Designing a minibinder against a D-aminoacyl-tRNA deacylase

The target was the D-aminoacyl-tRNA deacylase of Cyanothece sp.

Target sequence: MRVVIQRVKASRVEVDGEVIGTIGRGLNLLVGISRTDTIAEVEWMVRKCLDLRLFPDEKGSLALSVQEMGAELLVVSQFTLYGDGRKGRRPSFDRAAGGEQAQTLYDRFVAGLRQSGLRVETGQFGAMMEVFILNDGPVTLLLEREAPLEQEDNRDD

Starting binder sequence: RFSDDLLELLREAHEIAKKEGRPTSVYIVRPNGELAPFANFLPGMTDEEFEAYLAKLKAEYEALR

Structure prediction before any mutation:
Amino acid sequence: MRVVIQRVKASRVEVDGEVIGTIGRGLNLLVGISRTDTIAEVEWMVRKCLDLRLFPDEKGSLALSVQEMGAELLVVSQFTLYGDGRKGRRPSFDRAAGGEQAQTLYDRFVAGLRQSGLRVETGQFGAMMEVFILNDGPVTLLLEREAPLEQEDNRDD
Amino acid sequence: RFSDDLLELLREAHEIAKKEGRPTSVYIVRPNGELAPFANFLPGMTDEEFEAYLAKLKAEYEALR
């Protein structure tokens, strides 16, 4: 599971020019689901997004989480986070989960974030979306959590 | 389409740049996942310059759709 976290003063997601999700201060989360992801990866990522200290305290140090700030979350699915440009000129998306699997785990991720009590806004899964991001900082992070390997190098040797 | 909500976001960015005395940027994530600069507001930009810049952004954005 991959999540790009961006700290924002405001963020909006649009489909066909219509705003379908909007937040003020908080985090914009671009979410990619891999074929090997399980509920375990989703639960780890929920906790990580809520607990990371990305907001400054009174001294300017990054000391506060989004949950401690009482800030907001915009969650947008982005399968292209699993784009692989290592072979040829055309990116591969072979690691990305199929639509139904991806939507199920994405919905679990959103539900997990909503259990925090924070305002959680979403895009429309699978839609052609545009996200407008008013940066705060900037602060941008990539988080990745993959299911434990059964030694992939050993599997089909 | 250049919505009223987008106009409000861009106006907010302009006011923040003036208030904080430093540039404020808006980024776009396109449907293909591309993250790109959309707008940048300098703290010295007048409201007249802002309205002209908005008109330019609207024309460019609508031309790409």

Every structure and every judgment about binding here comes from computational prediction, not from measurement.

Step 1 applied E12->K + V29->L to the starting design, the first template, and the variant was expected to be a weaker binder. In the binder's first helix, E12 had rested against target L134, whereas lysine lay against target A10. In the first strand, leucine kept what V29 had: packing with target L30 and V131, and backbone hydrogen bonding to V131. Elsewhere, binder S25 lost its side-chain hydrogen bond to target N135, and binder Y61 stopped packing against target E130. These indirect losses may explain the decline. The template was unchanged.

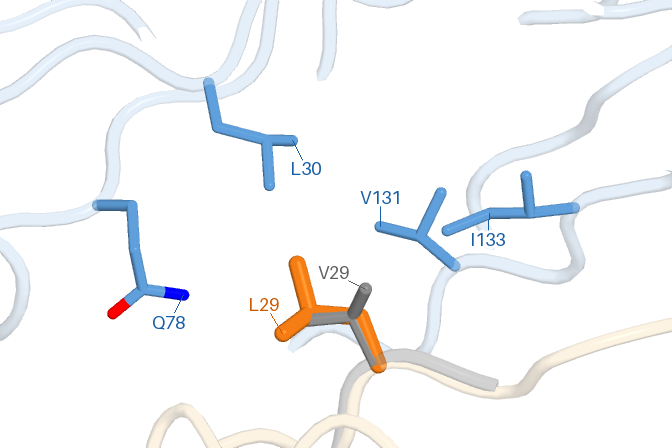
V29->L beside target L30, Q78, V131 and I133, with the old side chain in gray, the new one in orange and the target's residues in blue. Only one of the repeated predictions is pictured each time, with dashes for its possible hydrogen bonds; the text goes by what most predictions agree on, which may be fewer bonds.

Step 2 combined R1->Y + I28->K + F38->I, giving what was expected to be a much weaker binder. The variant could not be placed reliably on the target, so only the old contacts offer clues. Binder R1 had formed a salt bridge with target E18, while I28 and F38, one on each binder strand, had both leaned on target F132. Putting a charge and a smaller side chain against that aromatic ring plausibly spoiled a hydrophobic cluster. The variant was dropped.

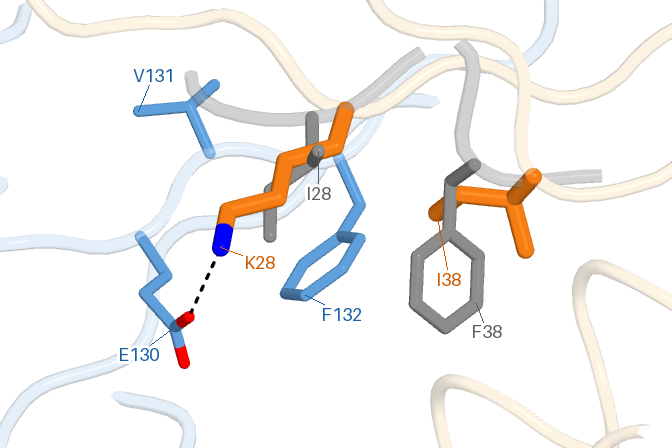
I28->K and F38->I near target E130, V131 and F132.

In step 3, R1->E + R30->N + F38->Q was also expected to make a much weaker binder, and it was set aside with no dependable docked structure. Glutamate put a negative charge where binder R1 had paired with target E18, and glutamine put a polar group where F38 had met target F132. R30, on the first strand, had only grazed target Q78 and M129. The first two changes seem the likelier causes, but neither was tested alone.

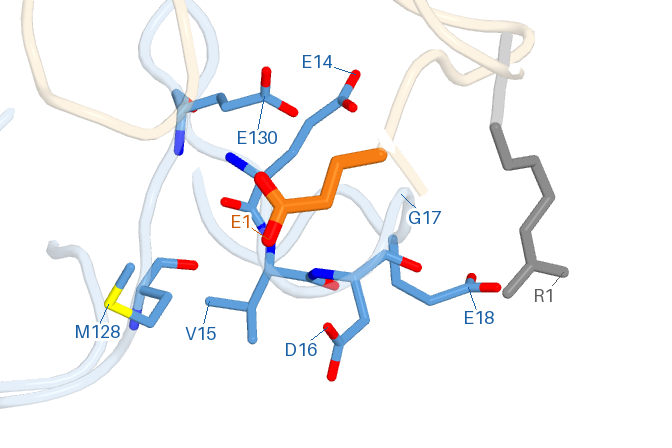
R1->E, with the variant laid onto the template's pose, near target E14 to E18, M128 and E130.

Step 4 altered the first helix with L9->F + A13->M + E20->L. A much weaker binder was expected, and its position on the target was uncertain. Binder L9 had sat among target A10, R12, F132 and L134, A13 had touched target L134, and E20 had made a salt bridge with target K9. Leucine cannot form that bridge, and methionine needs far more room than alanine, so either could have done harm. The starting design remained the template.

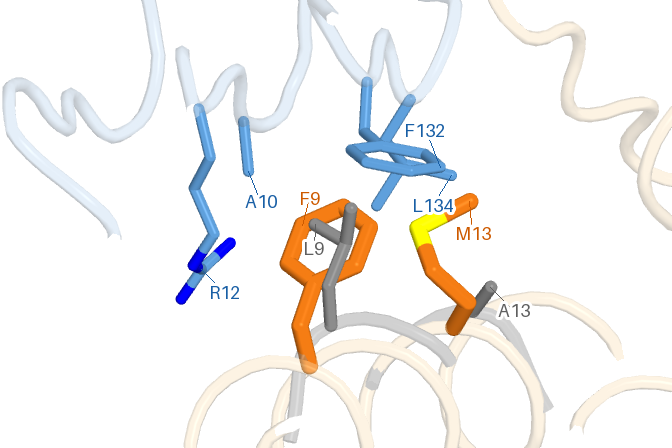
L9->F and A13->M, with the variant laid onto the template's pose, near target A10, R12, F132 and L134.

Step 5 made the single mutation Y27->K, and the result was expected to be a much weaker binder. Y27, in the binder's first strand, had paired its backbone with target I133 and laid its ring against target N135. No trustworthy complex emerged for the lysine variant. Since lysine can make the same backbone bonds, the likely problem was the side chain, perhaps its length or positive charge. It was not kept.

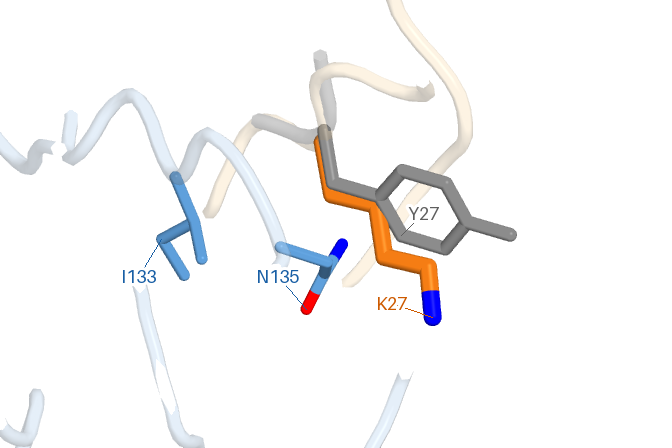
Y27->K beside target I133 and N135.

With I16->K + G33->P, step 6 produced a design expected to be a much weaker binder, again lacking a well-defined binding mode. I16, in the first helix, had packed against target K9, so lysine there risked charge repulsion. G33, in the second strand, had hardly reached target Q78 and T80, but proline restricts the backbone far more than glycine and might have distorted the binder itself. Both mutations were discarded.

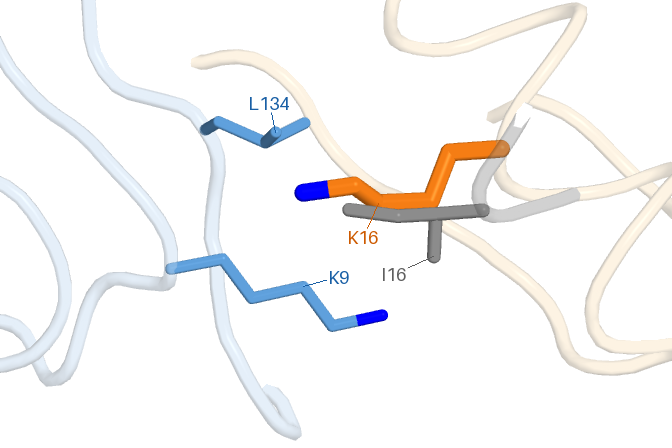
I16->K near target K9 and L134.

Step 7 tried L9->F alone, and this design was expected to be a stronger binder. Phenylalanine retained the leucine's contacts with target A10, R12, F132 and L134 and also reached S11 and I133. The broad ring apparently covered this patch across the target's strands more fully, outweighing the loss of packing between binder I28 and target E130. This suggests that the trouble in step 4 lay with A13->M, E20->L or the combination. The F9 design became the template.

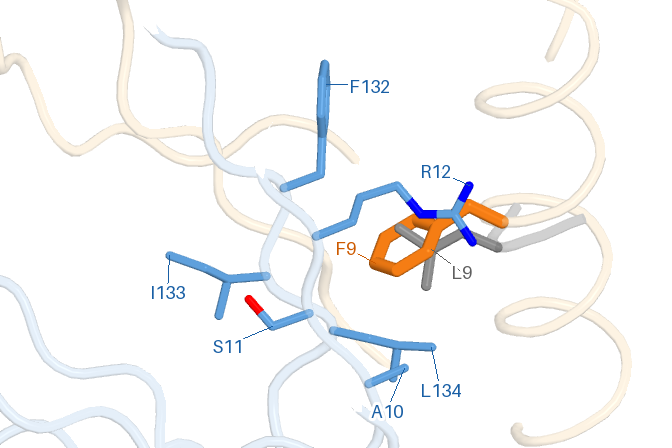
L9->F among target A10, S11, R12, F132, I133 and L134.

Step 8 added A13->F + F38->Y, and the outcome was expected to be a much weaker binder. Its placement was unreliable. Binder A13 had already touched target L134 with only a methyl group, so a ring may not have fitted one helical turn from F9. Tyrosine, meanwhile, brought a hydroxyl to the position where binder F38 had met target F132. The two effects could not be separated, and the template stood.

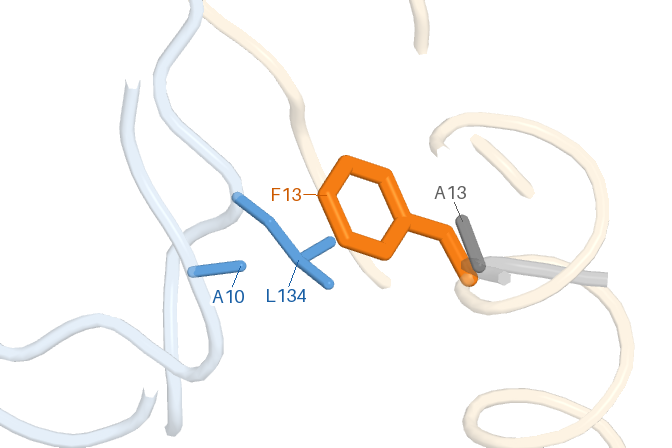
A13->F near target A10 and L134.

In step 9, R1->G + P31->W led to a design expected to be a much weaker binder, with no credible model of the complex. In this template binder R1 only brushed target D16 and G17, so it had little direct contact to lose. P31, in the loop between the binder's strands, had nestled against target M128 and E130. Tryptophan is much bulkier and lacks proline's backbone constraint, making it the more plausible culprit. Neither mutation was retained.

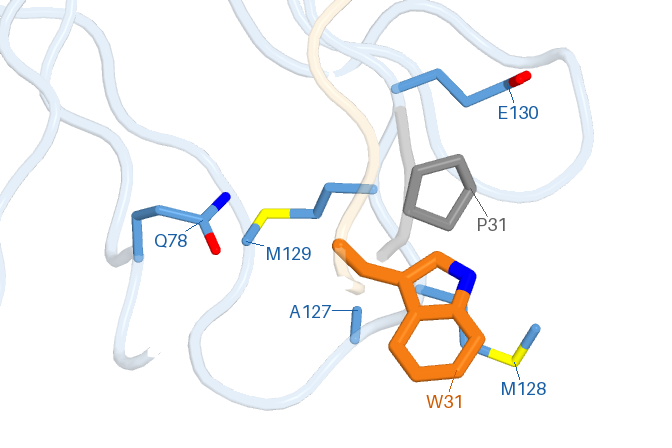
P31->W near target Q78, A127, M128, M129 and E130.

Step 10 brought together E20->Y + P31->M + Y61->N. This too was expected to be a much weaker binder, and how it would dock was unresolved. The mutations removed binder E20's salt bridge partner for target K9, the proline beside target M128 and E130, and the tyrosine in the second helix that had both packed against and hydrogen bonded to target E130. With several sites disturbed at once, no single cause could be assigned. The template stayed.

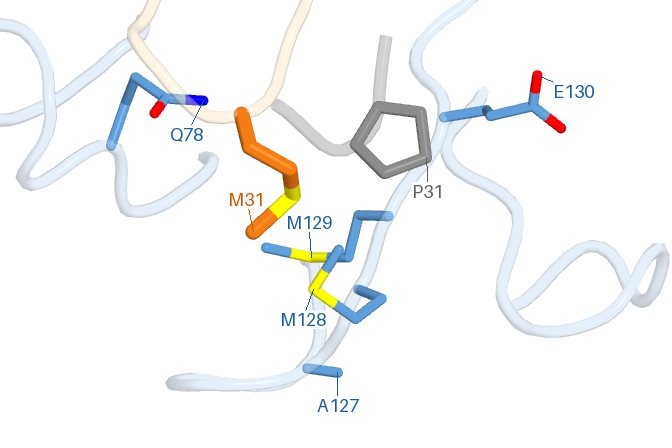
P31->M, with the variant laid onto the template's pose, near target Q78 and A127 to E130.

Step 11 changed the first strand with T24->A + Y27->D, and the design was expected to be a much stronger binder. Alanine gave up most of T24's packing against target L134. Aspartate preserved the backbone pairing with target I133 and added hydrogen bonds to target Q6 and N135. A short carboxylate is well suited to accepting hydrogen bonds from amides, which lysine in step 5 could not have offered. D27 was therefore the likely source of the gain, although A24 may have contributed. Both mutations entered the template.

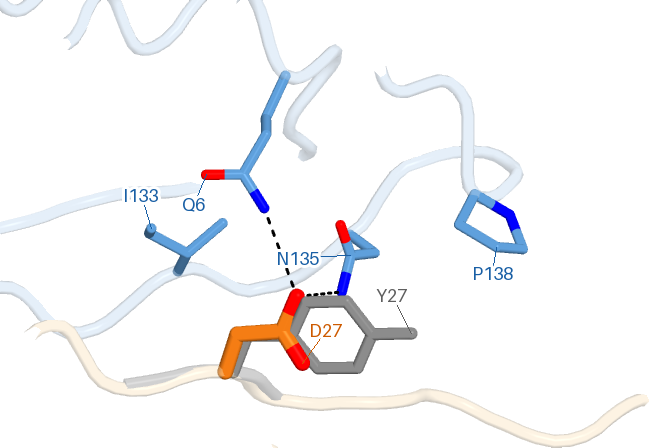
Y27->D near target Q6, I133, N135 and P138.

Step 12 tested Y61->W by itself, and a weaker binder was expected. Tryptophan in the binder's second helix still packed against target E130 and F132, but the hydrogen bond to E130 was gone. Tyrosine evidently did two jobs here, its ring providing cover and its hydroxyl meeting the carboxylate, and the larger ring did only the first. Y61 was kept.

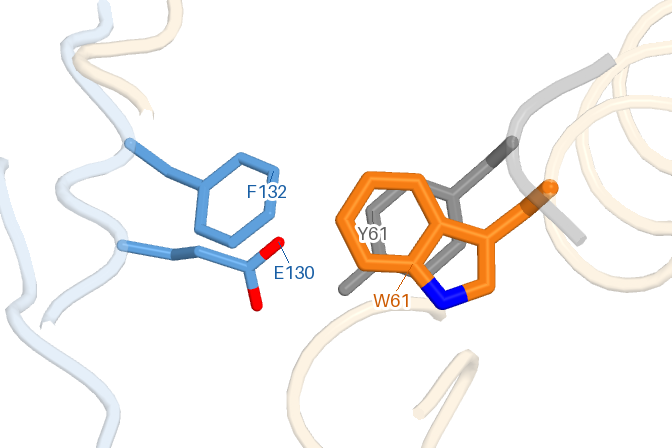
Y61->W beside target E130 and F132.

For step 13, the pair D5->E + V29->I was expected to give a weaker binder. Glutamate in the first helix reproduced D5's backbone hydrogen bond to target R12 and its packing with target V19. Isoleucine kept V29's contacts and additionally touched target I133. However, binder D27 lost its hydrogen bond to target Q6, and binder L35 lost its packing against the same residue. As in step 1, a larger side chain at 29 coincided with losses elsewhere, hinting that it shifted the strand's fit. The template did not change.

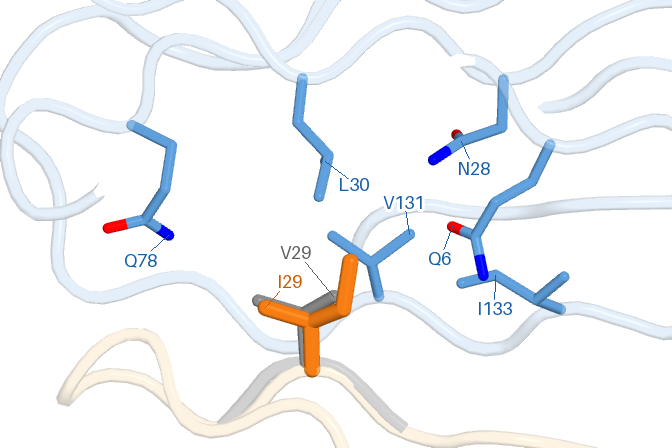
V29->I near target Q6, N28, L30, Q78, V131 and I133.

Step 14 made three hydrophobic swaps, F2->L + L6->I + I28->L, and the variant was expected to be a stronger binder. F2, in the binder's opening loop, had made no consistent contact, but leucine reached target F132. L6 had touched only F132, whereas isoleucine also met target R12, E14 and V19. L28 held on to F132 as I28 had. Binder S3 regained a hydrogen bond to target E14, while binder D5 lost its backbone bond to target R12. Closer packing around the start of the helix probably accounted for the gain, and all three mutations were carried forward.

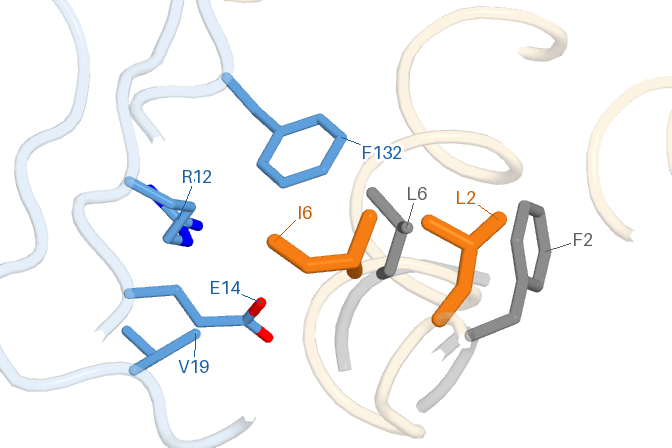
L6->I and F2->L near target R12, E14, V19 and F132.

Step 15 introduced A13->L + I16->L + S25->V, which was expected to yield a much weaker binder. Binder L13 still touched target L134, but L16 left target K9 and only skimmed L134. V25 kept the backbone pairing with target N135 but had no hydroxyl for serine's side-chain bond. Further away, binder I6 lost target R12 and E14, and binder F9 lost target S11, although binder S3 picked up target G17. Extra bulk at 13 may have nudged the helix out of place. The variant was not adopted.

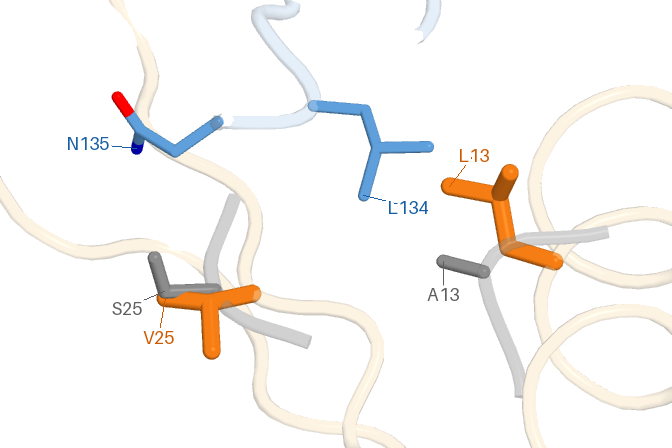
S25->V and A13->L beside target L134 and N135.

In step 16, R30->K + G33->T + L35->E was expected to make a much weaker binder. Binder positions 30 and 33 remained at the fringe of the interface. In the second strand, glutamate replaced L35's packing against target Q6 with a hydrogen bond, while binder D27 lost its own bond to Q6. The two carboxylates may have competed for one amide. A new salt bridge between binder R22 and target D136 did not compensate. These contacts may not explain so large a decline, and the template was retained.

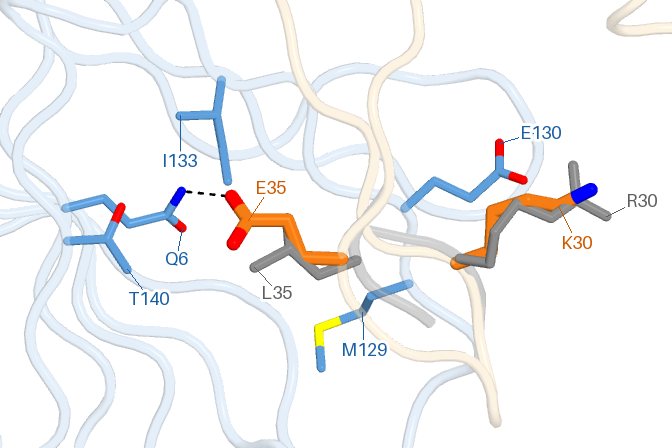
R30->K and L35->E near target Q6, M129, E130, I133 and T140.

The best design was thus the template from step 14, carrying F2->L + L6->I + L9->F + T24->A + Y27->D + I28->L. It was expected to be a much stronger binder than the starting design, and its interface was predicted with confidence.

Final binder sequence: RLSDDILEFLREAHEIAKKEGRPASVDLVRPNGELAPFANFLPGMTDEEFEAYLAKLKAEYEALR

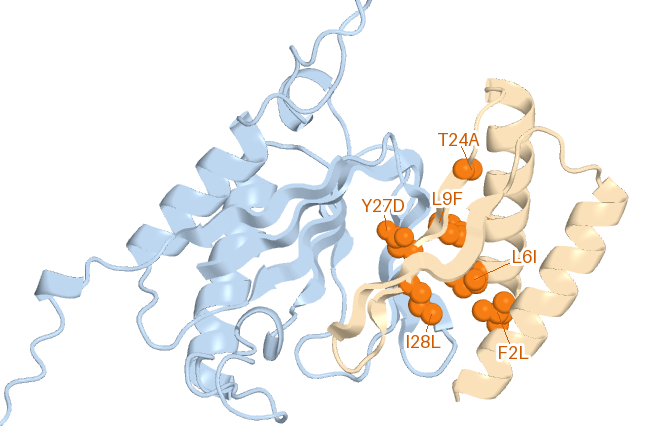
The final complex, with the target in pale blue, the binder in pale orange and the side chains that differ from the start as orange spheres.

For this target, the predictions favored a binder strand whose backbone at 25, 27 and 29 paired with target N135, I133 and V131. Beside it they favored a hydrophobic face over target F132 and L134, with phenylalanine at binder position 9 and support from L2, I6, L28 and F38. Around that core, the preferred binder residues had specific polar partners: D27 with target Q6 and N135, S25 with target N135, Y61 with target E130, E20 with target K9, and S3 with target E14.

The predictions disfavored lysine at binder position 27 and tryptophan at 61, each tested alone. More tentatively, because the mutations came in groups, they argued against enlarging A13 or V29, replacing I16, P31, G33 or F38, and placing a second carboxylate at 35 near target Q6.